# Changing an antibody Fv against a monooxygenase

The target was a monooxygenase from Pseudomonadota.

Target sequence: MHIVQINYRRPDMPKAEWEARYTDERARQFLDVPGLLWKIWLDGEEERLAGGIYLFADRASAEAYAGGPIVARMQANPDFAEVSVRVFAVRRRMSEITRAPIDFDRLAAE

Starting Fv: VH: QVQLVQSGAEVKKPGSSVKVSCKASGGSFKIYSFSWVRQAPGQGLEYLGWIFNVNLFTKYNEKFKGRVTITADKSTSTAYMELSSLRSEDTAVYYCARGNGWNFVYDGGEIYWGQGTMVTVSS VL: DVVMTQSPLSLPVTLGQPASISCRSSQSLVDFFDYTDLYWFQQRPGQSPRRLIYKVSDRDSGVPDRFSGSGSGTDFTLKISRVEAEDVGVYYCMQGLLSPATFGQGTKLEIK

Structure prediction before any mutation:
């Protein structure tokens, strides 16, 4: 299992105007991402930072997303400044000890 | 640069199955999707589903769930679409397409189409 | 499913004259990044489909500049500034934002 970590700086605009983009329908658009198990949506609050933590079933899916069309759209939109995209393998045992909400056996059951 | 060649026309009886192949040549097959679209005679285009070649993840149009199976064989650079429990309304030309990312409509990338495969379902 | 509605369904045009095709979606096609997933395809007689336009207005490589797309929200238009004989075929709008991808009914363009 692999994590894609994405962070960016949101524009200096009224918070309510920026927050209007966070709709249920727009969140559902991520349900078709191949190999995505879940996404945690991040709010940097006062720091004008935002982003996501994405759990993928395997390295291939994580790398395909990181270099894929959704990330490309994010990088092309100037309202998403200073985009950082990083891919990590998940350390299973240490993550289990600290009770990460990750079902490491999910691929074996599916 | 990339060519998609589909298997030949088929005539099938109602209740049977058909499996259409789509072989890619002339390019890397490692980071693309294959999508399947059909067109009944005199009708518009209808999306069936796609397969992401990297991890073989599939997504189907729910209209066809349970009857359509999309697979790929990386060693032969070939995608397959199998439609079961055939009915007369399944008579159509079936197209494969290859696009960048996990579908063929991704922004700005090259899209390659197969020549189409006529499937006729008749008694 | 998102319903895509085209008009007209049949479009006879005199060579050299403009053509316009409308497409309406049953809901917004704007993604989280403010891009609109509206596409136009052309299918010439006896051929496989060909994408002409992506993101409402961006032409694919090799598509003549007489083709233009416009629109926003749920209402979109494909225009051909001067119709040529090679433009005969069926034109489809398509959304790729929400599964399943869906096409309009098609607009058959013919030369009068």
């Amino acid at each position: 299992m692999h994590i894609v970590q994405i962070n960016y700086r949101r524009p200096d605009m009224p918070k309510a105007e920026w927050e209007a983009r966070y709709t249920d329908e727009r969140a559902r658009q991520f349900l078709d991402v191949p190999g995505l198990l879940w996404k945690i949506w991040l709010d940097g609050e006062e720091e004008r930072l935002a982003g996501g933590i994405y759990l993928f079933a395997d390295r291939a899916s994580a790398e395909a997303y990181a270099g894929g069309p959704i990330v490309a759209r994010m990088q092309a939109n100037p309202d998403f400044a200073e985009v950082s995209v990083r891919v990590f393998a998940v350390r299973r045992r240490m993550s289990e000890i600290t009770r990460a909400p990750i079902d490491f056996d999910r691929l074996a059951a599916e | 640069q990339v060519q998609l060649v589909q298997s030949g026309a088929e005539v099938k009886k109602p209740g049977s199955s058909v499996k259409v192949s789509c072989k890619a040549s002339g390019g890397s097959f490692k980071i693309y999707s294959f999508s399947w679209v059909r067109q009944a005679p005199g009708q518009g285009l209808e999306y069936l589903g796609w397969i992401f070649n990297v991890n073989l993840f599939t997504k189907y149009n729910e209209k066809f769930k349970g009857r359509v199976t999309i697979t790929a064989d990386k060693s032969t650079s070939t995608a397959y679409m199998e439609l079961s429990s055939l009915r007369s309304e399944d008579t159509a030309v079936y197209y494969c397409a290859r696009g960048n990312g996990w579908n063929f409509v991704y922004d700005g990338g090259e899209i390659y189409w197969g020549q189409g495969t006529m499937v006729t379902v008749s008694s | 499913d998102v319903v895509m509605t085209q008009s007209p369904l049949s479009l006879p045009v005199t060579l050299g004259q403009p053509a316009s095709i409308s497409c309406r979606s049953s809901q917004s096609l704007v993604d989280f990044f403010d891009y609109t997933d509206l596409y136009w395809f052309q299918q010439r007689p006896g051929q496989s489909p060909r994408r002409l336009i992506y993101k409402v207005s961006d032409r694919d490589s090799g598509v003549p500049d007489r083709f233009s797309g416009s629109g926003s929200g749920t209402d979109f238009t494909l225009k051909i500034s001067r119709v040529e004989a090679e433009d005969v075929g069926v034109y489809y709008c398509m959304q790729g934002l929400l599964s399943p991808a869906t096409f309009g009914q098609g607009t058959k363009l013919e030369i009068k």

Every structure here was a computed model, and every binding outcome a prediction rather than a measurement.

## H:W102S + H:D107E

H: and L: mark the binder's heavy and light chains, each numbered sequentially; unprefixed residues are the target's. In CDR-H3, H:W102 lay against P34, Y65, P69 and I70, while H:D107 formed a salt bridge with R73.

Honestly, this mutant looked like a predicted step backward from the template, meaning the best design so far. Serine kept only P34, glutamate found no steady partner, and the H:K59 bridge to D32 disappeared. Losing both hydrophobic coverage and charge pairing probably hurt.

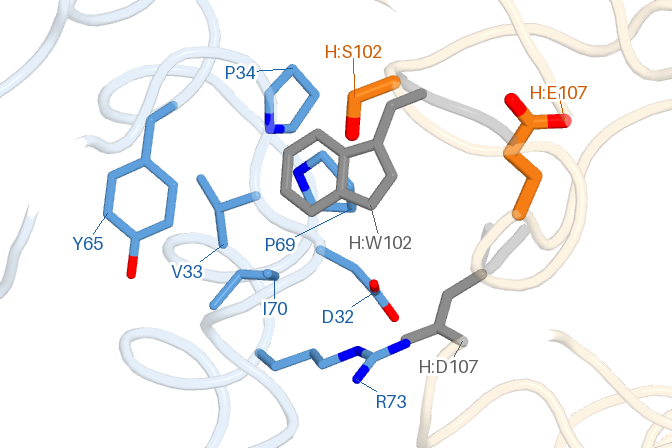
H:W102S + H:D107E near P34, P69 and R73, with old side chains gray, new ones orange and target residues blue. Dashes in these pictures mark polar contacts in a single prediction; some don't hold up in repeat predictions, and the text doesn't count them.

## H:F52V + H:D107Y

H:F52, in CDR-H2, rested on P34 and A64, and H:D107 paired with R73.

Carrying these changes, the binder was predicted to bind less well than the template. Valine reached only P34, and H:V54 left A60. Tyrosine touched P69, which apparently could not make up for the lost packing and salt bridge.

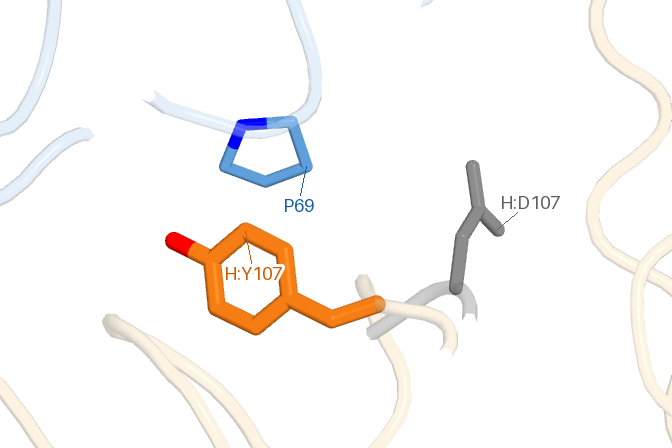
H:D107Y beside P69, with the old binder laid onto the new pose.

## H:N55Y + L:L98I

H:N55, in CDR-H2, hydrogen-bonded to S61, while L:L98, in CDR-L3, leaned on E25 and Q29.

Predicted binding decreased. Tyrosine traded the hydrogen bond for contact with G35, A57, D58 and the target's L107. Isoleucine lost Q29, as did the backbone of L:F32. The added bulk seemed a poor substitute for those interactions.

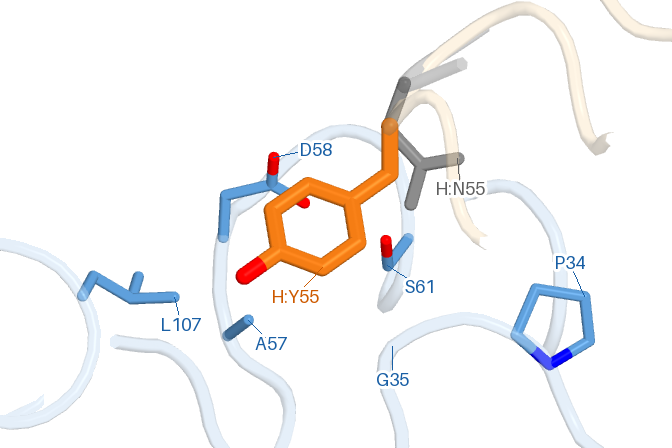
H:N55Y among G35, A57, D58 and S61.

## L:K55Y + L:L98R

L:K55, in CDR-L2, had no steady target contact, whereas L:L98 touched E25 and Q29.

With this pair, the modelled complex appeared less stable than the template's. Tyrosine hydrogen-bonded to R73, and arginine reached R28 and bridged to D32. However, L:F32 lost F80 and L:F33 lost R73, so the new polar contacts may have come at the expense of CDR-L1 packing.

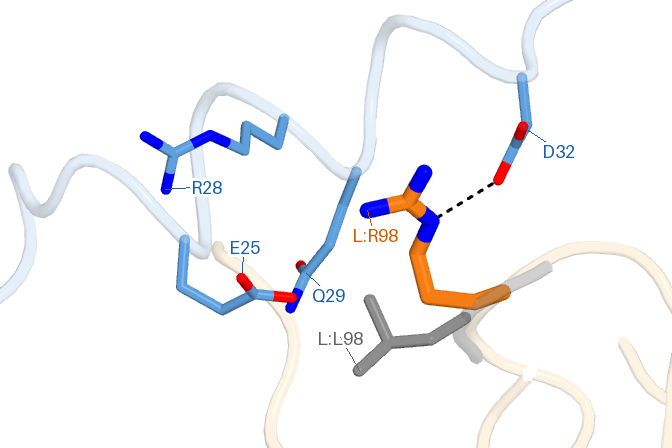
L:L98R with E25, R28, Q29 and D32.

## L:F32W + L:D34N

In CDR-L1, L:F32 nestled among R21, Y22, R26, W41 and F80. L:D34 bridged to R21 but sat near the similarly charged D79.

This mutant, set against the template, was predicted to be a roughly equivalent binder and was not kept. Tryptophan preserved the old contacts and took over F30 from L:F33, while asparagine hydrogen-bonded to R26. Removing the charge may have cancelled an attraction and a repulsion together.

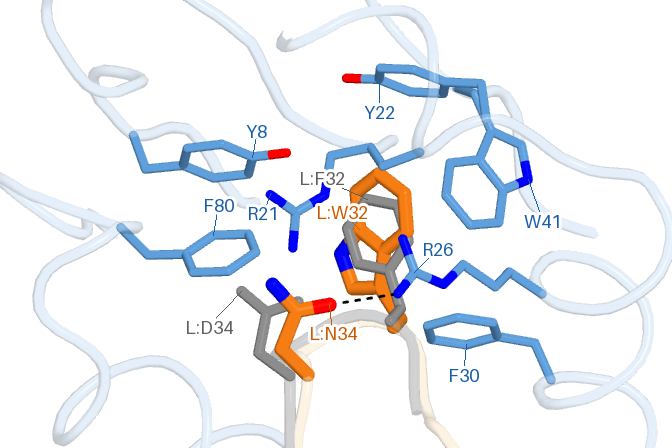
L:F32W + L:D34N near R21, R26, F30 and W41.

## H:F52P + L:Y35D

H:F52 covered P34 and A64, and L:Y35, in CDR-L1, lay against R73.

Predicted affinity went down. Aspartate gained a salt bridge to R73, but proline made no steady contact and the pose shifted. Losing the ring and constraining the CDR-H2 backbone plausibly outweighed the extra charge pair.

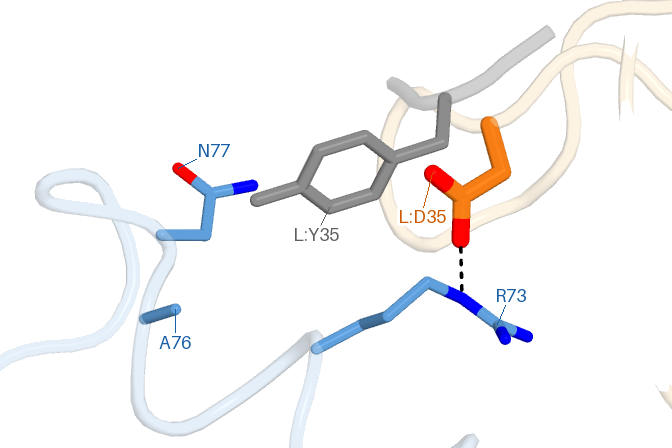
L:Y35D beside R73, A76 and N77.

## H:F52L + L:L98H

These changes replaced the ring on P34 and A64 and the leucine on E25 and Q29.

Frankly, the prediction looked like a large step backward. H:L52 only grazed A64, histidine kept just E25, and CDR-L1 contacts rearranged. Leucine is hydrophobic but may have lacked the flat face that suited P34, although either change could have driven the drop.

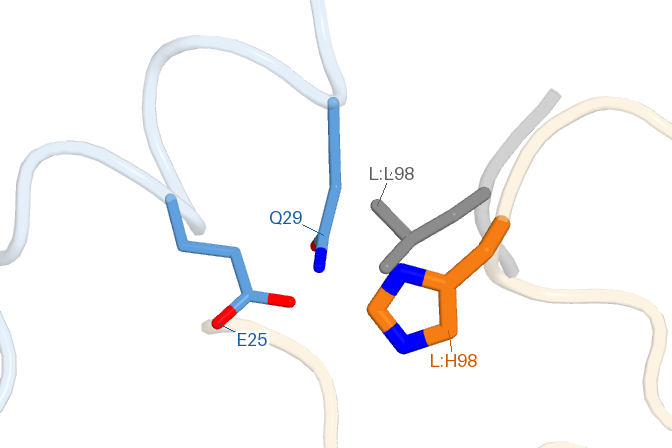
L:L98H beside E25 and Q29.

## H:W102V + L:L97F

H:W102 spanned P34, Y65, P69 and I70, while L:L97, in CDR-L3, touched only Q29.

Carrying both changes, the binder improved in predicted binding and became the template. Phenylalanine spread across E25, R26 and Q29, and both its backbone and L:D37 hydrogen-bonded to Q29. Valine retained only P69, so the light-chain gains may have covered a heavy-chain loss.

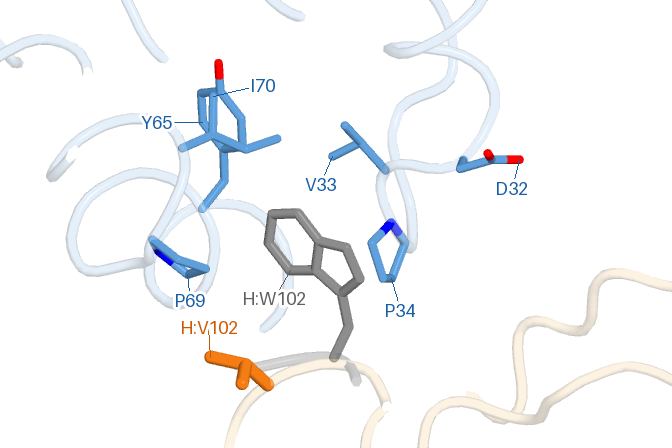
H:W102V with P34, Y65, P69 and I70.

## L:D37N + L:F97L

L:D37, in CDR-L1, linked Q29 and R73 through a hydrogen bond and a salt bridge. L:F97 covered E25, R26 and Q29.

Predicted binding decreased sharply. Asparagine kept only a hydrogen bond to R73, leucine reached only Q29, and H:D107 also lost its bridge. Weaker charge pairing around R73 probably compounded the loss of packing.

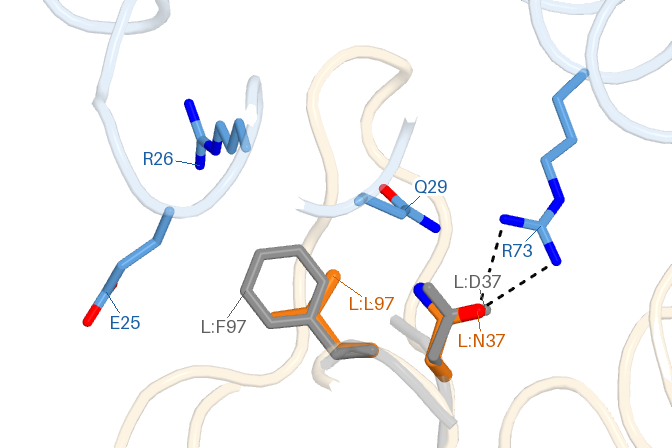
L:D37N + L:F97L with E25, R26, Q29 and R73.

## H:N55K + H:D107Q

H:N55 supplied a hydrogen bond to S61, and H:D107 a negative charge beside R73.

With these changes, the modelled complex appeared less stable than the template's. Lysine merely brushed E110, and glutamine settled on P69. Neither replaced the polar interaction it removed, which likely explained the decline.

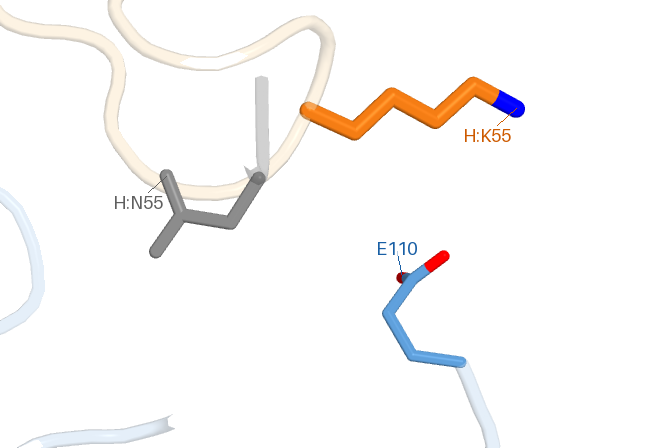
H:N55K near E110, with the old binder laid onto the new pose.

## L:D31N + L:F33I

In CDR-L1, L:D31 bridged to R73. L:F33 sat among F30, I70, R73, M74 and F80, its backbone hydrogen-bonded to N77.

Set against the template, this mutant was a weaker predicted binder. Asparagine lost the bridge and only skimmed R26 and Q29, while isoleucine kept everything except F30. The missing charge and smaller side chain could both have contributed.

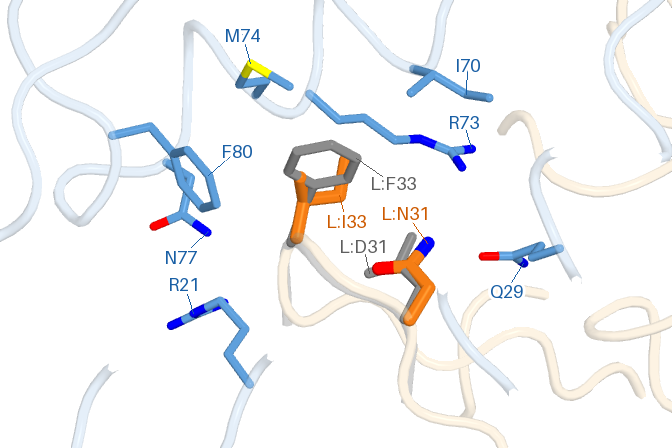
L:D31N + L:F33I near I70, R73, M74 and F80.

## L:Q27H + L:F32A

L:Q27, in CDR-L1, hardly reached E25, whereas L:F32 was tucked against R21, Y22, W41 and F80.

Predicted affinity fell steeply. No reliable pose emerged, so new contacts could not be assigned. Emptying the aromatic pocket was a plausible cause, though the alanine was never tested alone.

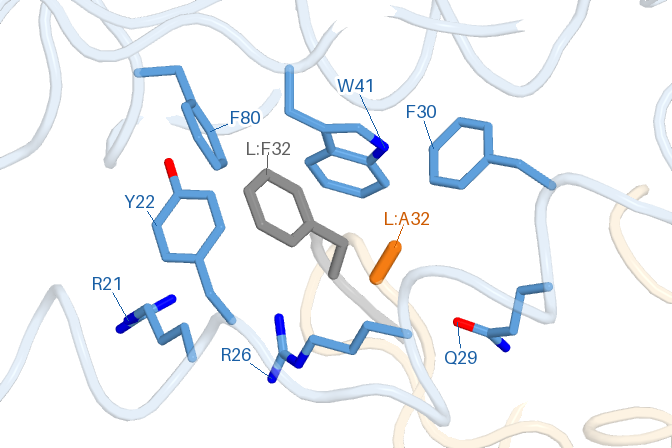
L:F32A with R21, Y22, W41 and F80.

## L:F32L + L:S99A

L:F32 occupied that same pocket, and L:S99, in CDR-L3, grazed D32.

Honestly, this mutant looked like a step backward in the prediction. Alanine touched D32 and made a backbone hydrogen bond to it. Leucine contacted W18, R21 and Y22 but missed W41 and F80, while L:F33 lost F30, I70 and R73. A ring at L:32 may have helped seat its neighbor too.

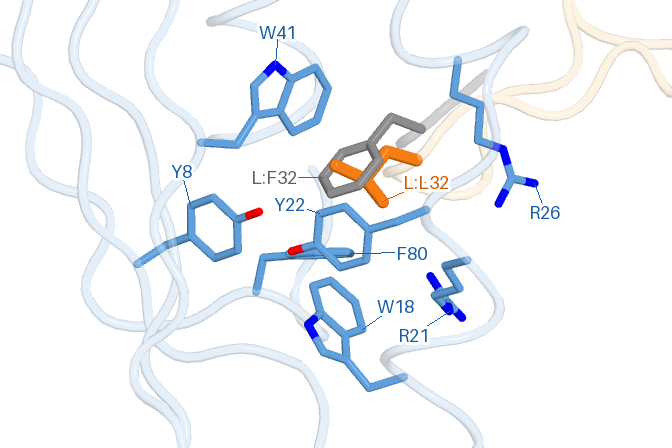
L:F32L among W18, R21, Y22, W41 and F80.

## L:F33D + L:D37R

L:F33 filled the largely hydrophobic patch around I70, M74 and F80, and L:D37 engaged Q29 and R73.

Carrying this pair, the binder was severely impaired in predicted binding relative to the template. Its pose was too uncertain to read. Chemically, burying a carboxylate and placing a positive charge near R73 would both be expected to cost binding.

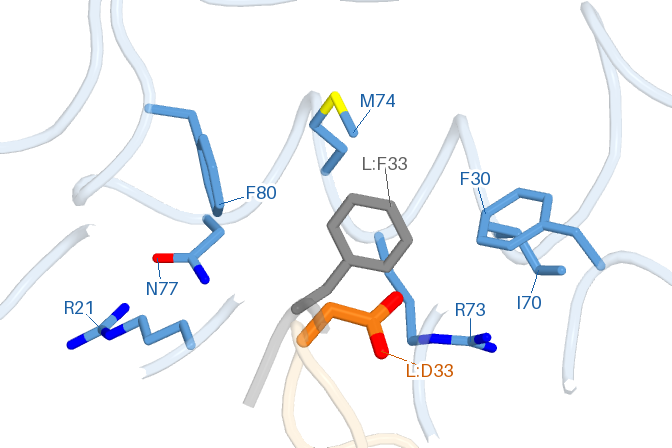
L:F33D with F30, I70, R73, M74 and F80.

## H:N55Q + L:Y35D

H:N55 hydrogen-bonded to S61, and the L:Y35 ring rested on R73.

Predicted binding showed a large decrease. Glutamine bonded to D58 instead. The new aspartate bridged to R73, but the ring's packing vanished and L:D37 lost its own bridge. Another acid may have crowded an arginine already well supplied with them.

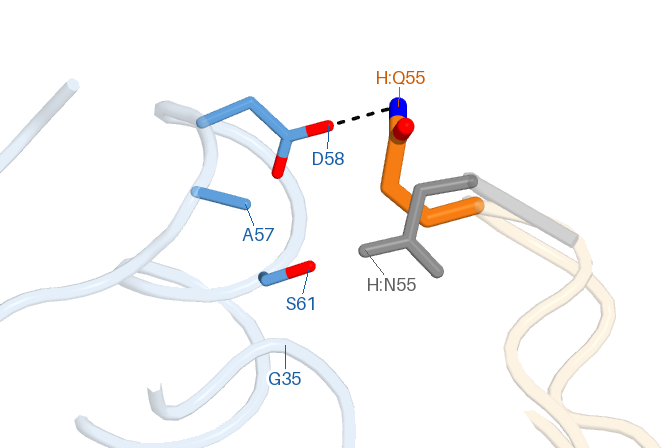
H:N55Q near G35, A57, D58 and S61.

## H:I31Y + H:V102W

H:I31, in CDR-H1, touched A64, and H:V102 touched P69.

With both changes, the modelled complex appeared more stable, and this mutant became the template. Tyrosine stayed on A64, which H:F52 also regained. Tryptophan stretched across V33, P34, Y65, P69 and I70. That broader coverage offered a likely explanation, though the tyrosine's share could not be separated.

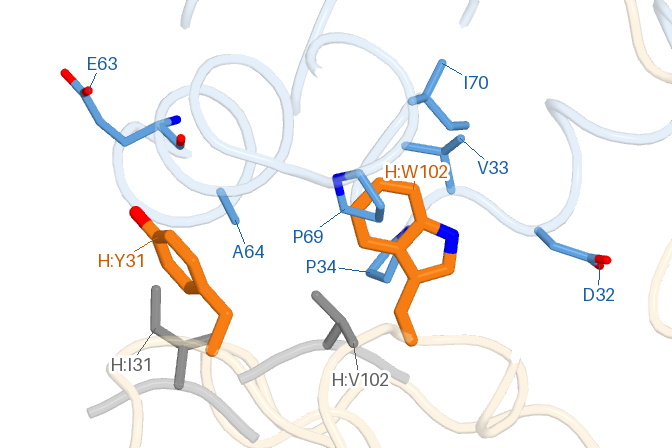
H:I31Y + H:V102W near P34, A64, P69 and I70, with the old binder laid onto the new pose.

## H:G101N + L:Y35F

H:G101, in CDR-H3, had no steady partner on the target, while L:Y35 lay on R73.

Set against the template, this mutant was a stronger predicted binder and replaced it. Asparagine reached P69, and phenylalanine kept R73 without needing a hydroxyl. Elsewhere, H:N55 switched from S61 to D58, L:F32 gained W18 and L:F33 lost F30. Extra packing may have helped, but the contacts did not single out a cause.

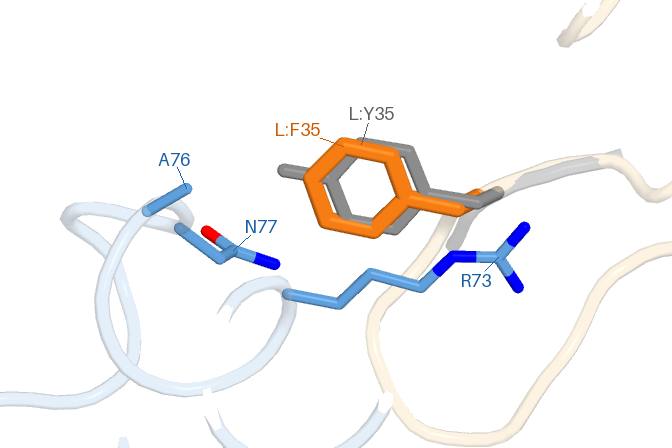
L:Y35F beside R73, A76 and N77.

## H:I31Y + H:G101N + L:Y35F + L:L97F

The best design carried these changes, with H:W102 restored. It was predicted to bind far better than the starting Fv, and its interface was modelled with confidence.

Final Fv: VH: QVQLVQSGAEVKKPGSSVKVSCKASGGSFKYYSFSWVRQAPGQGLEYLGWIFNVNLFTKYNEKFKGRVTITADKSTSTAYMELSSLRSEDTAVYYCARGNNWNFVYDGGEIYWGQGTMVTVSS VL: DVVMTQSPLSLPVTLGQPASISCRSSQSLVDFFDFTDLYWFQQRPGQSPRRLIYKVSDRDSGVPDRFSGSGSGTDFTLKISRVEAEDVGVYYCMQGFLSPATFGQGTKLEIK

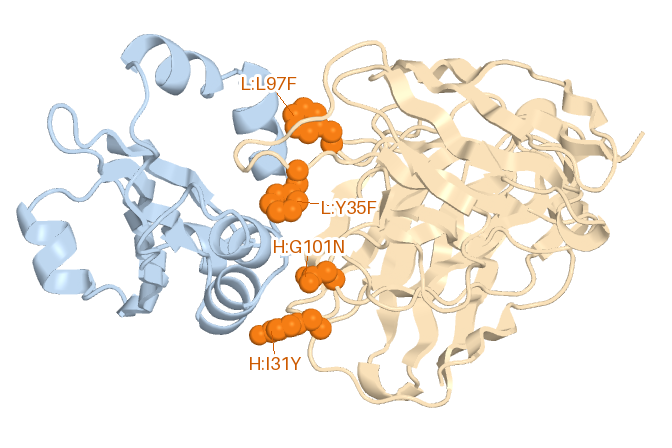
The whole final complex, with the target pale blue, the binder pale orange and side chains that differ from the start as orange spheres.

On the light chain, the predictions favored aromatic rings: L:F32 against Y22, W41 and F80, L:F33 against I70 and M74, L:F35 on R73, and L:F97 along the helix bearing E25 and Q29. Tryptophan appeared tolerable at L:32. They also favored aspartates at L:31 and L:37 to pair with R73, and leucine at L:98.

On the heavy chain, they favored broad rings at H:52 and H:102 over P34 and the nearby helical surface, with H:Y31 on A64 and compact asparagines at H:55 and H:101. Every mutant replacing H:D107 fared worse, although its salt bridge was absent from the final model.

Because changes came in pairs, these preferences remained inferences. Overall, the predictions argued against shrinking the pocket-filling rings, neutralizing or reversing the acids around R73, and trading the ring at L:35 for another acid. A new salt bridge was not enough when established packing was lost along with it.